Side-chain changes in a nanobody modelled against a HicA family toxin

A binder at this site must cover a surface where charged side chains and exposed backbone groups lie among patches of nonpolar atoms. Burying the nonpolar patches is favorable, but the polar groups beside them need new partners when they lose their water. The target is a viral HicA family toxin of a type II toxin-antitoxin system, and the binder is a 112-residue nanobody. All structures and outcomes here come from a structure prediction model, and no binding has been measured.

Target sequence: MKTDKAIEKMRRNKRNWTIPKLKVIAARCGISCVSNGSTHHVFRLEGVVEHLSIPFNGKDIHPDYITKFLRLIDKATGEK

Starting nanobody: EVQLVESGGGLVQAGGSLRLSCVASGITIDNRRLAWYRQPPGNERDWVATIYRSTIFYADSVKGRFTVSRDNAKNTLYLQMNSLEPEDTATYYCWDFRKKIWGQGTLVTVSS

This is the structural model for those sequences.
Amino acid sequence: MKTDKAIEKMRRNKRNWTIPKLKVIAARCGISCVSNGSTHHVFRLEGVVEHLSIPFNGKDIHPDYITKFLRLIDKATGEK
Amino acid sequence: EVQLVESGGGLVQAGGSLRLSCVASGITIDNRRLAWYRQPPGNERDWVATIYRSTIFYADSVKGRFTVSRDNAKNTLYLQMNSLEPEDTATYYCWDFRKKIWGQGTLVTVSS
């Protein structure tokens, strides 16, 4: 049941997340990630028009992107 | 009533293979987001694989060894496990993201 520990942590604190961490969470939820020439990472849920493009780096991701990532997770897991 | 029932677990020697089944009722698995998880003895459940529509995602620890498939006619999700190792010993569960339900689990024991 507690497969959402990382997601719950992310909801409480949107800092200190990196692309590799997001890729793992996305895969668990059935969300694909494609890199656009190393400049952007595009998270996409099949059958959903919205996608999330996050700029490249090995650094922490700006919290605004984490908010958007959580919305995509909510769609993938059936949250309203 | 929605139900998931896992089967196919058992005792197998390292290097061996098993195929697990998850039979669904009350839902149709076609294009549905479903996952396999496993719970090693005394540990938390670990993600194994997720299937959604035509795409399958695997945990790094099982890539190349495990394969997920579905048979829509039998409303069944499969997990083919090859090259089994003692660390694969766990109770395996299927998970439905929409209904947020688990099956009862099927025990896989891999002996060295």

Residues are numbered sequentially along each chain, without an antibody scheme. Each trial changes the incumbent, the best design so far, and is compared with it.

Trial 1, T50D, greatly reduces predicted binding. Thr50, in the binder's CDR2 loop, hydrogen bonds to the backbone of Arg28 in a target helix. With aspartate, the model cannot place the nanobody reliably, perhaps because a carboxylate cannot stand in for a hydroxyl as a donor. The starting design remains the incumbent.

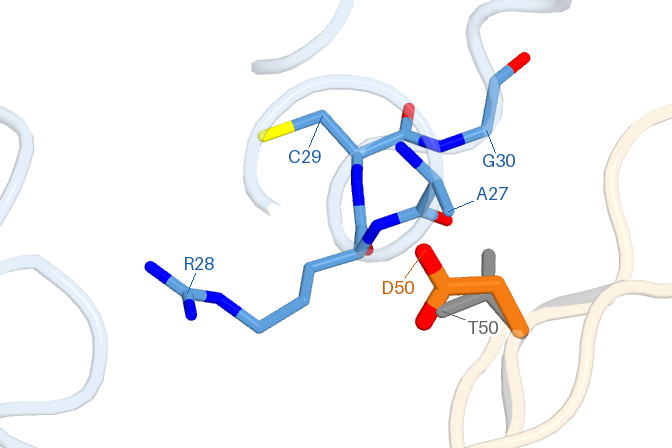
T50D laid onto the earlier design's pose near target Arg28 and Cys29, with the old side chain gray, the new one orange and target residues blue. Here and below, any dashes link polar atoms that lie close in one sampled model; the discussion ignores those that don't recur across predictions.

Trial 2, I56T, is superior by the score and becomes the incumbent. Neither side chain at this CDR2 position touches the target consistently, so the contacts do not explain the gain.

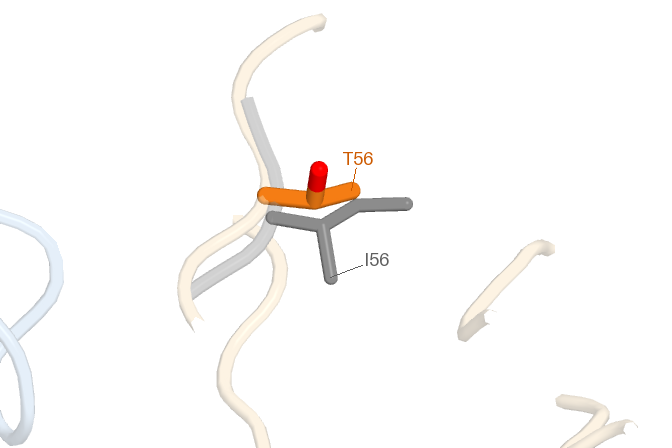
I56T, with no target residue near enough to be drawn.

In trial 3, F57Q/W95M is far less likely to bind, by the model, and is discarded. In CDR2, Phe57 lies against target Ala27, Gly30, Ile31 and Ser32, while Trp95 in CDR3 meets target Met1. The variant has no dependable pose. Lost aromatic surface is a plausible cause, although either change could be responsible.

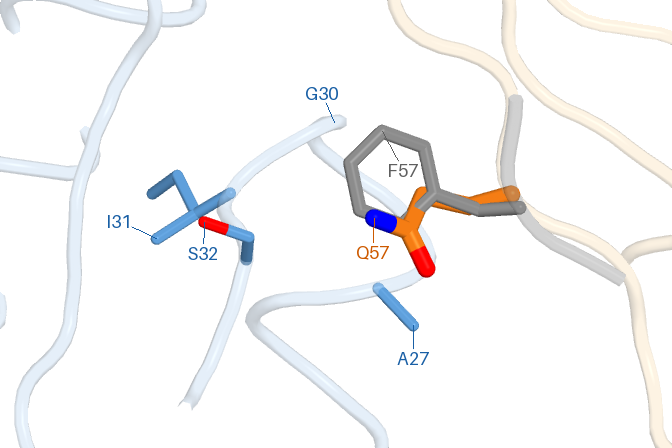
F57Q beside target Ala27, Gly30, Ile31 and Ser32.

Trial 4, Y52F, leaves predicted binding about the same and is not kept. Tyr52 in CDR2 rests against target Leu45 and Glu46 and hydrogen bonds to the Glu46 backbone. Phenylalanine retains only the Leu45 contact, which suggests that the hydroxyl contributes little overall.

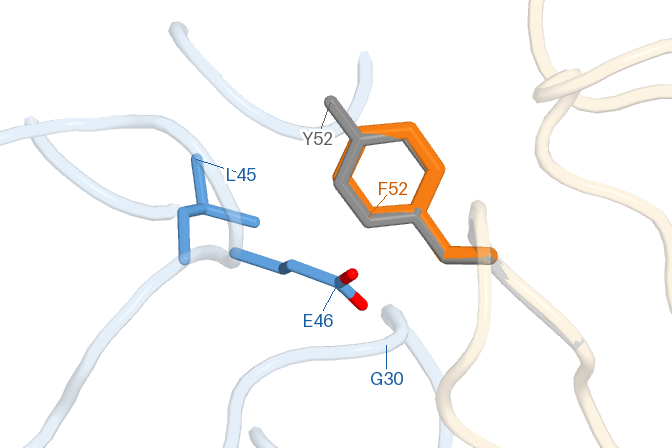
Y52F beside target Gly30, Leu45 and Glu46.

With Y52F/T55S in trial 5, predicted binding is improved, and both changes are carried forward. Phe52 gives up the tyrosine's hydrogen bond but here touches both target Leu45 and Glu46. Ser55, also in CDR2, keeps the threonine's hydrogen bond to Glu46 and now bonds to it through its own backbone too. Since Y52F alone is neutral, the gain probably comes from serine or from the pairing. An unbranched side chain may let the loop settle more closely around the glutamate.

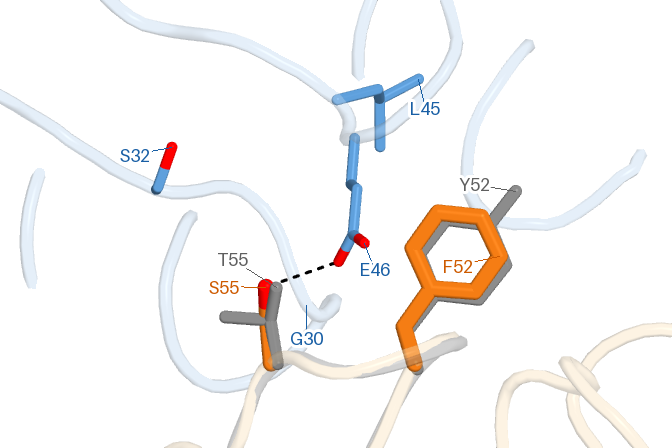
Y52F/T55S near target Ser32, Leu45 and Glu46.

Trial 6, F52L/S55I, is far inferior by the score and is dropped. It removes both the ring that covers target Leu45 and Glu46 and the hydroxyl that bonds to Glu46. The model no longer settles on a binding mode, and the two losses cannot be separated.

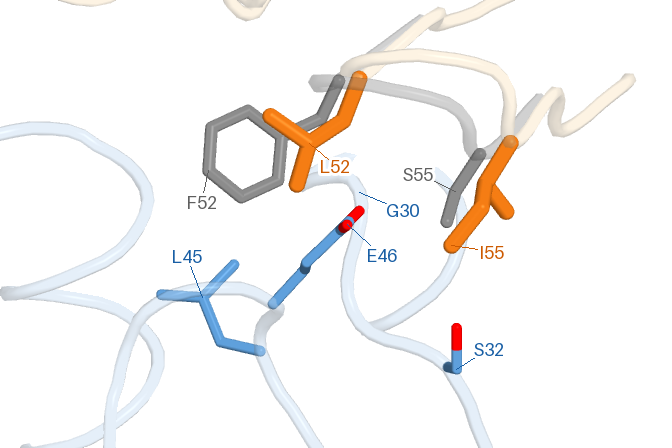
F52L/S55I near target Ser32, Leu45 and Glu46.

In trial 7, S55P sharply reduces predicted binding, so serine stays. Proline touches target Glu46 but has neither a hydroxyl nor a backbone NH to donate. The Ser55 hydrogen bonds disappear, and the neighboring binder residue Ser54 also loses a bond to Glu46. Nonpolar contact appears to be a poor substitute for donors around this acidic residue.

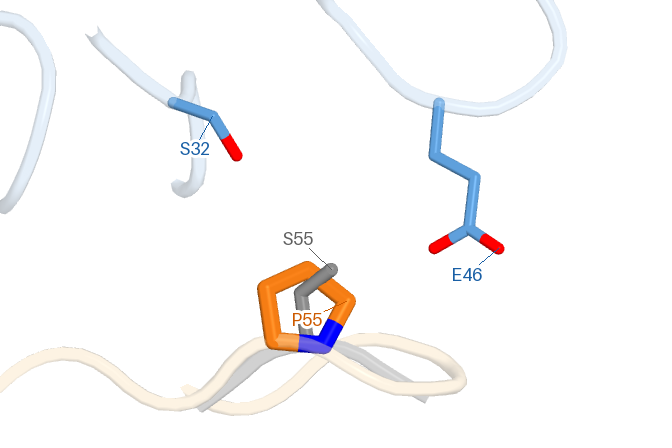
S55P beside target Ser32 and Glu46.

Trial 8, R53Y/S55I, is much less likely to bind, by the model, and the incumbent stands. In CDR2, Arg53 hydrogen bonds to the backbone of target Glu46, whereas Tyr53 and Ile55 merely lean against that residue. The bonds from binder Ser54 and Ser55 vanish as well. As in trial 7, a disrupted polar network is the likely cause, although neither change is tested alone.

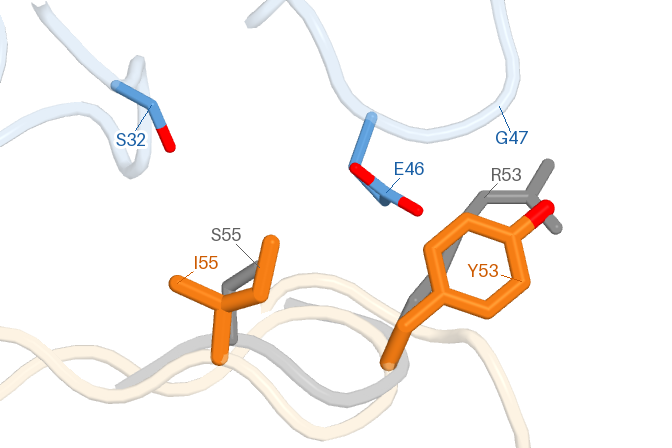
R53Y/S55I near target Ser32, Glu46 and Gly47.

For F57M/K100Q in trial 9, predicted binding is greatly reduced, and neither change is kept. A flexible chain replaces the flat ring beside target Ala27 and Gly30, and CDR3 loses the charge with which Lys100 forms a salt bridge to target Glu79. Either could matter, and the variant's placement is too uncertain to show new contacts.

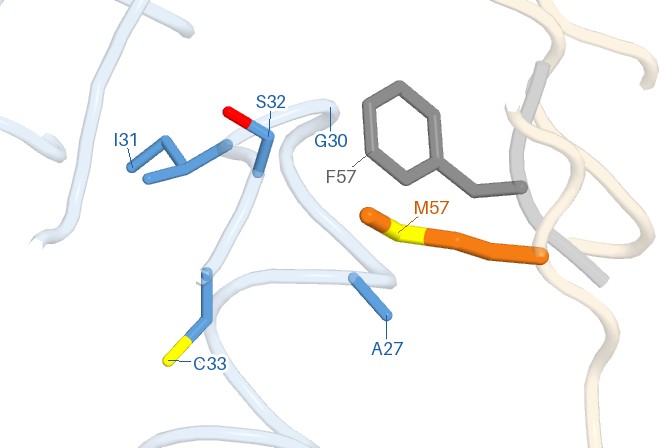
F57M beside target Ala27, Gly30, Ile31 and Ser32.

Trial 10, R33P, is more likely to bind, by the model, and becomes the incumbent. Arg33 in CDR1 hydrogen bonds to the backbones of target Cys29 and Ala76 and lies against Ala76. Proline keeps only the nonpolar contact, while binder Thr50 and Phe97 gain packing against target Arg28. The compact side chain may allow a closer fit that outweighs the lost hydrogen bonds.

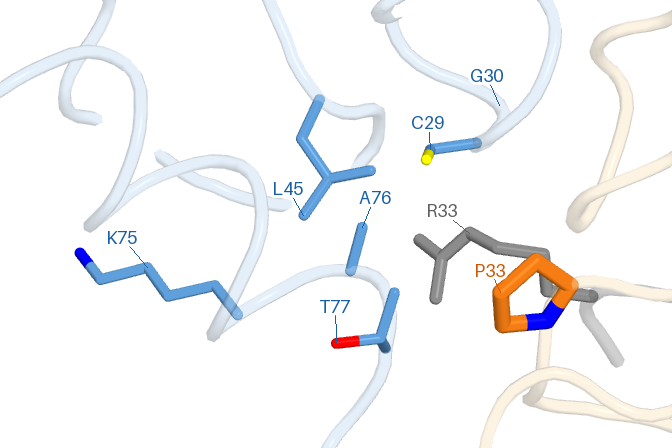
R33P near target Cys29, Ala76 and Thr77.

In trial 11, P33R/R53E is much inferior by the score and is set aside. Arg33 recovers its bonds to the backbones of target Cys29 and Ala76. Glu53 loses the arginine's bond to the target Glu46 backbone and puts a negative charge beside that glutamate. Repulsion probably adds to the cost of undoing trial 10.

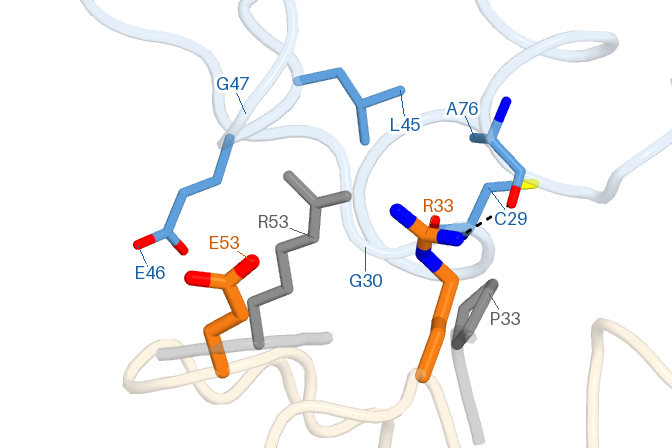
P33R/R53E near target Cys29, Glu46 and Ala76.

Trial 12, F57V, strongly reduces predicted binding, and Phe57 is retained. With valine, the model finds no convincing arrangement of the complex, and here position 57 alone is responsible. A short, branched side chain presumably cannot span target Ala27, Gly30, Ile31 and Ser32 as a ring does.

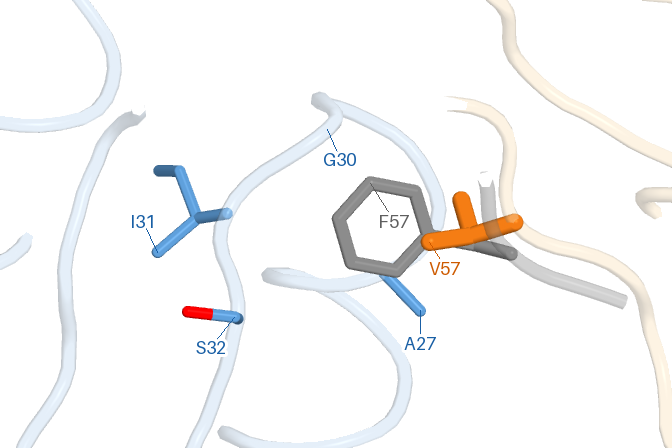
F57V beside target Ala27, Gly30, Ile31 and Ser32.

S55N, in trial 13, is about level with the incumbent by the score and is not adopted. Asparagine still hydrogen bonds to target Glu46 through its side chain, but no longer through its backbone. Binder Arg53 loses its bond to the Glu46 backbone, while framework Glu44 gains a salt bridge to target Lys5. Position 55 seems to tolerate another small donor, perhaps helped by this compensation.

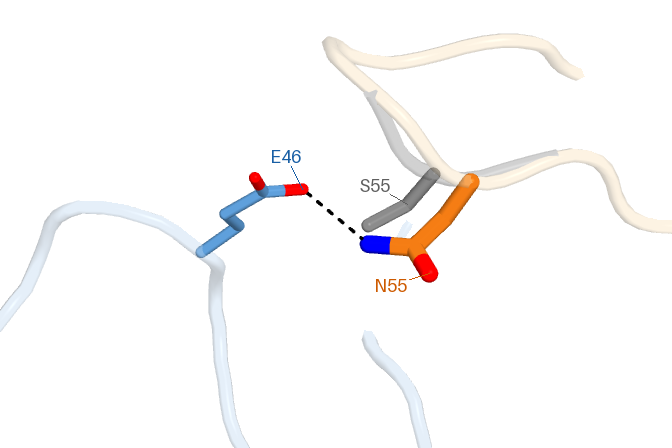
S55N beside target Glu46.

Trial 14, K100R, leaves predicted binding essentially unchanged, so lysine stays. Lys100 pairs with target Glu79, whereas arginine forms its salt bridge with target Asp4. Either acidic partner apparently serves a positive side chain in this part of CDR3.

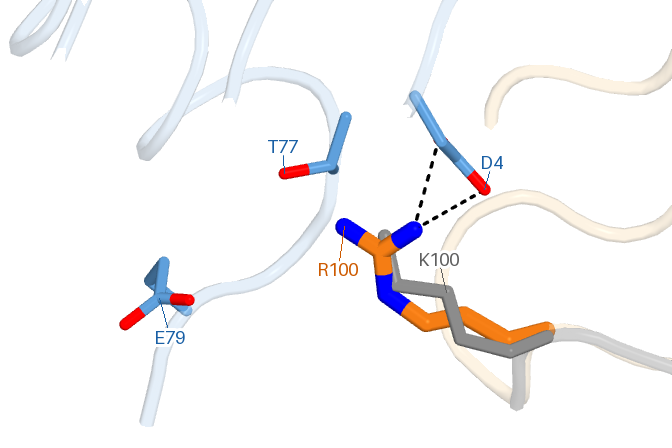
K100R near target Asp4, Thr77 and Glu79.

In trial 15, T50P is far less likely to bind, by the model, and is rejected. Thr50 now both touches target Arg28 and bonds to its backbone, while the proline variant cannot be placed with confidence. Like aspartate in trial 1, proline lacks the hydroxyl donor, and it may also distort the binder's backbone.

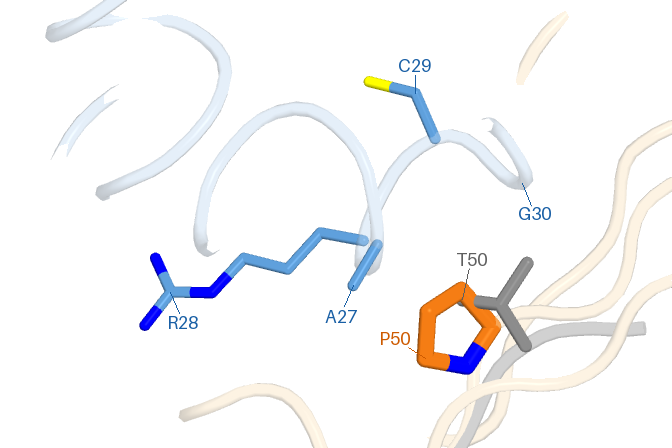
T50P laid onto the earlier design's pose near target Arg28 and Cys29.

Trial 16, F57H, is roughly equal by the score, and the incumbent is retained. Histidine contacts target Ala27, Gly30 and Ser32 but not Ile31. Elsewhere, binder Ser55 loses its bonds to target Glu46, and framework Arg45 gains a contact with target Met1 as Trp95 loses its own. Compared with valine, histidine suggests that a flat ring matters more here than hydrophobicity. The Ser55 bonds also appear dispensable in this setting.

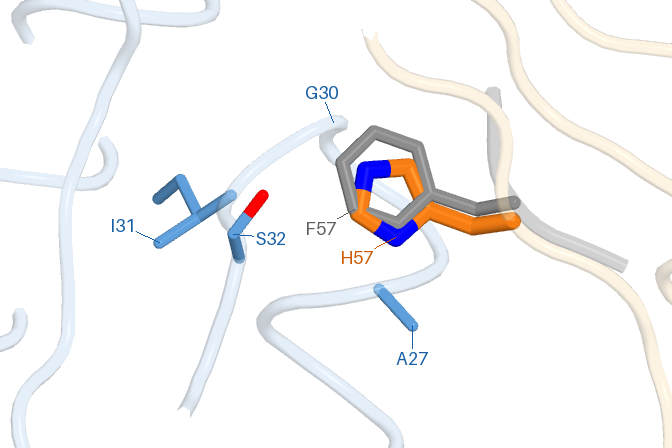
F57H beside target Ala27, Gly30, Ile31 and Ser32.

With P33R/F57M in trial 17, predicted binding is greatly reduced, and the variant is discarded. It gives up both the proline against target Ala76 and the ring over the target patch around Gly30, and no reliable pose results. Both Met57 variants fare badly, consistent with a preference for a ring, but each carries a second change.

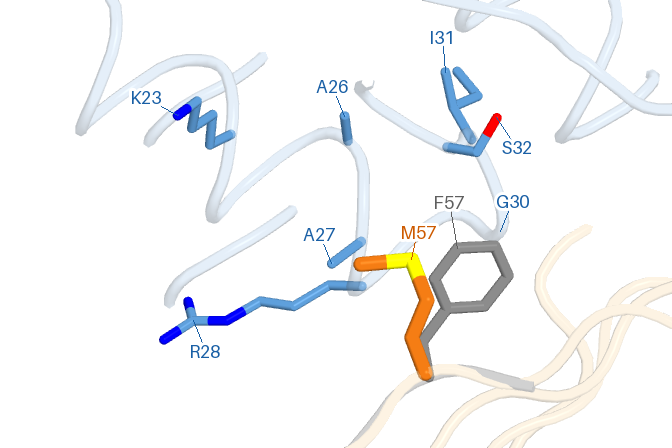
F57M laid onto the earlier design's pose near target Ala27, Gly30, Ile31 and Ser32.

The best design is that of trial 10, which carries R33P/Y52F/T55S/I56T. It is far superior to the starting nanobody by the score, and its interface is predicted with moderate confidence.

Final nanobody: EVQLVESGGGLVQAGGSLRLSCVASGITIDNRPLAWYRQPPGNERDWVATIFRSSTFYADSVKGRFTVSRDNAKNTLYLQMNSLEPEDTATYYCWDFRKKIWGQGTLVTVSS

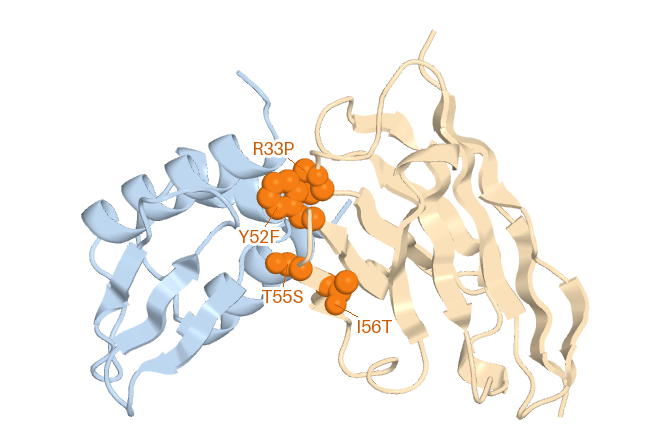
The final complex, with the target pale blue, the binder pale orange and the side chains that differ from the start as orange spheres.

The predictions favor a binder whose CDR2 surrounds target Glu46 with hydrogen-bond donors, using Arg53, Ser54 and a small polar residue at 55, either serine or asparagine. They favor a flat ring at 57, phenylalanine or histidine, over the target patch around Gly30, and threonine at 50 against the target Arg28 backbone. An aromatic residue at 52 covers target Leu45 and needs no hydroxyl. Proline is preferred to arginine at 33, beside target Ala76, and threonine to isoleucine at 56, for reasons the contacts do not reveal.

Beyond these loops, binder Tyr37, Trp95 and Trp102 gather around target Met1, and Phe97 meets target Arg28, Cys29 and Thr77, although none of these binder residues is tested alone. Either lysine or arginine at 100 finds an acidic partner. The predictions disfavor aspartate or proline at 50, proline at 55 and valine at 57. On the weaker evidence of paired changes, they also argue against glutamate or tyrosine at 53, isoleucine at 55, and replacing the rings at 52 and 57 with open chains.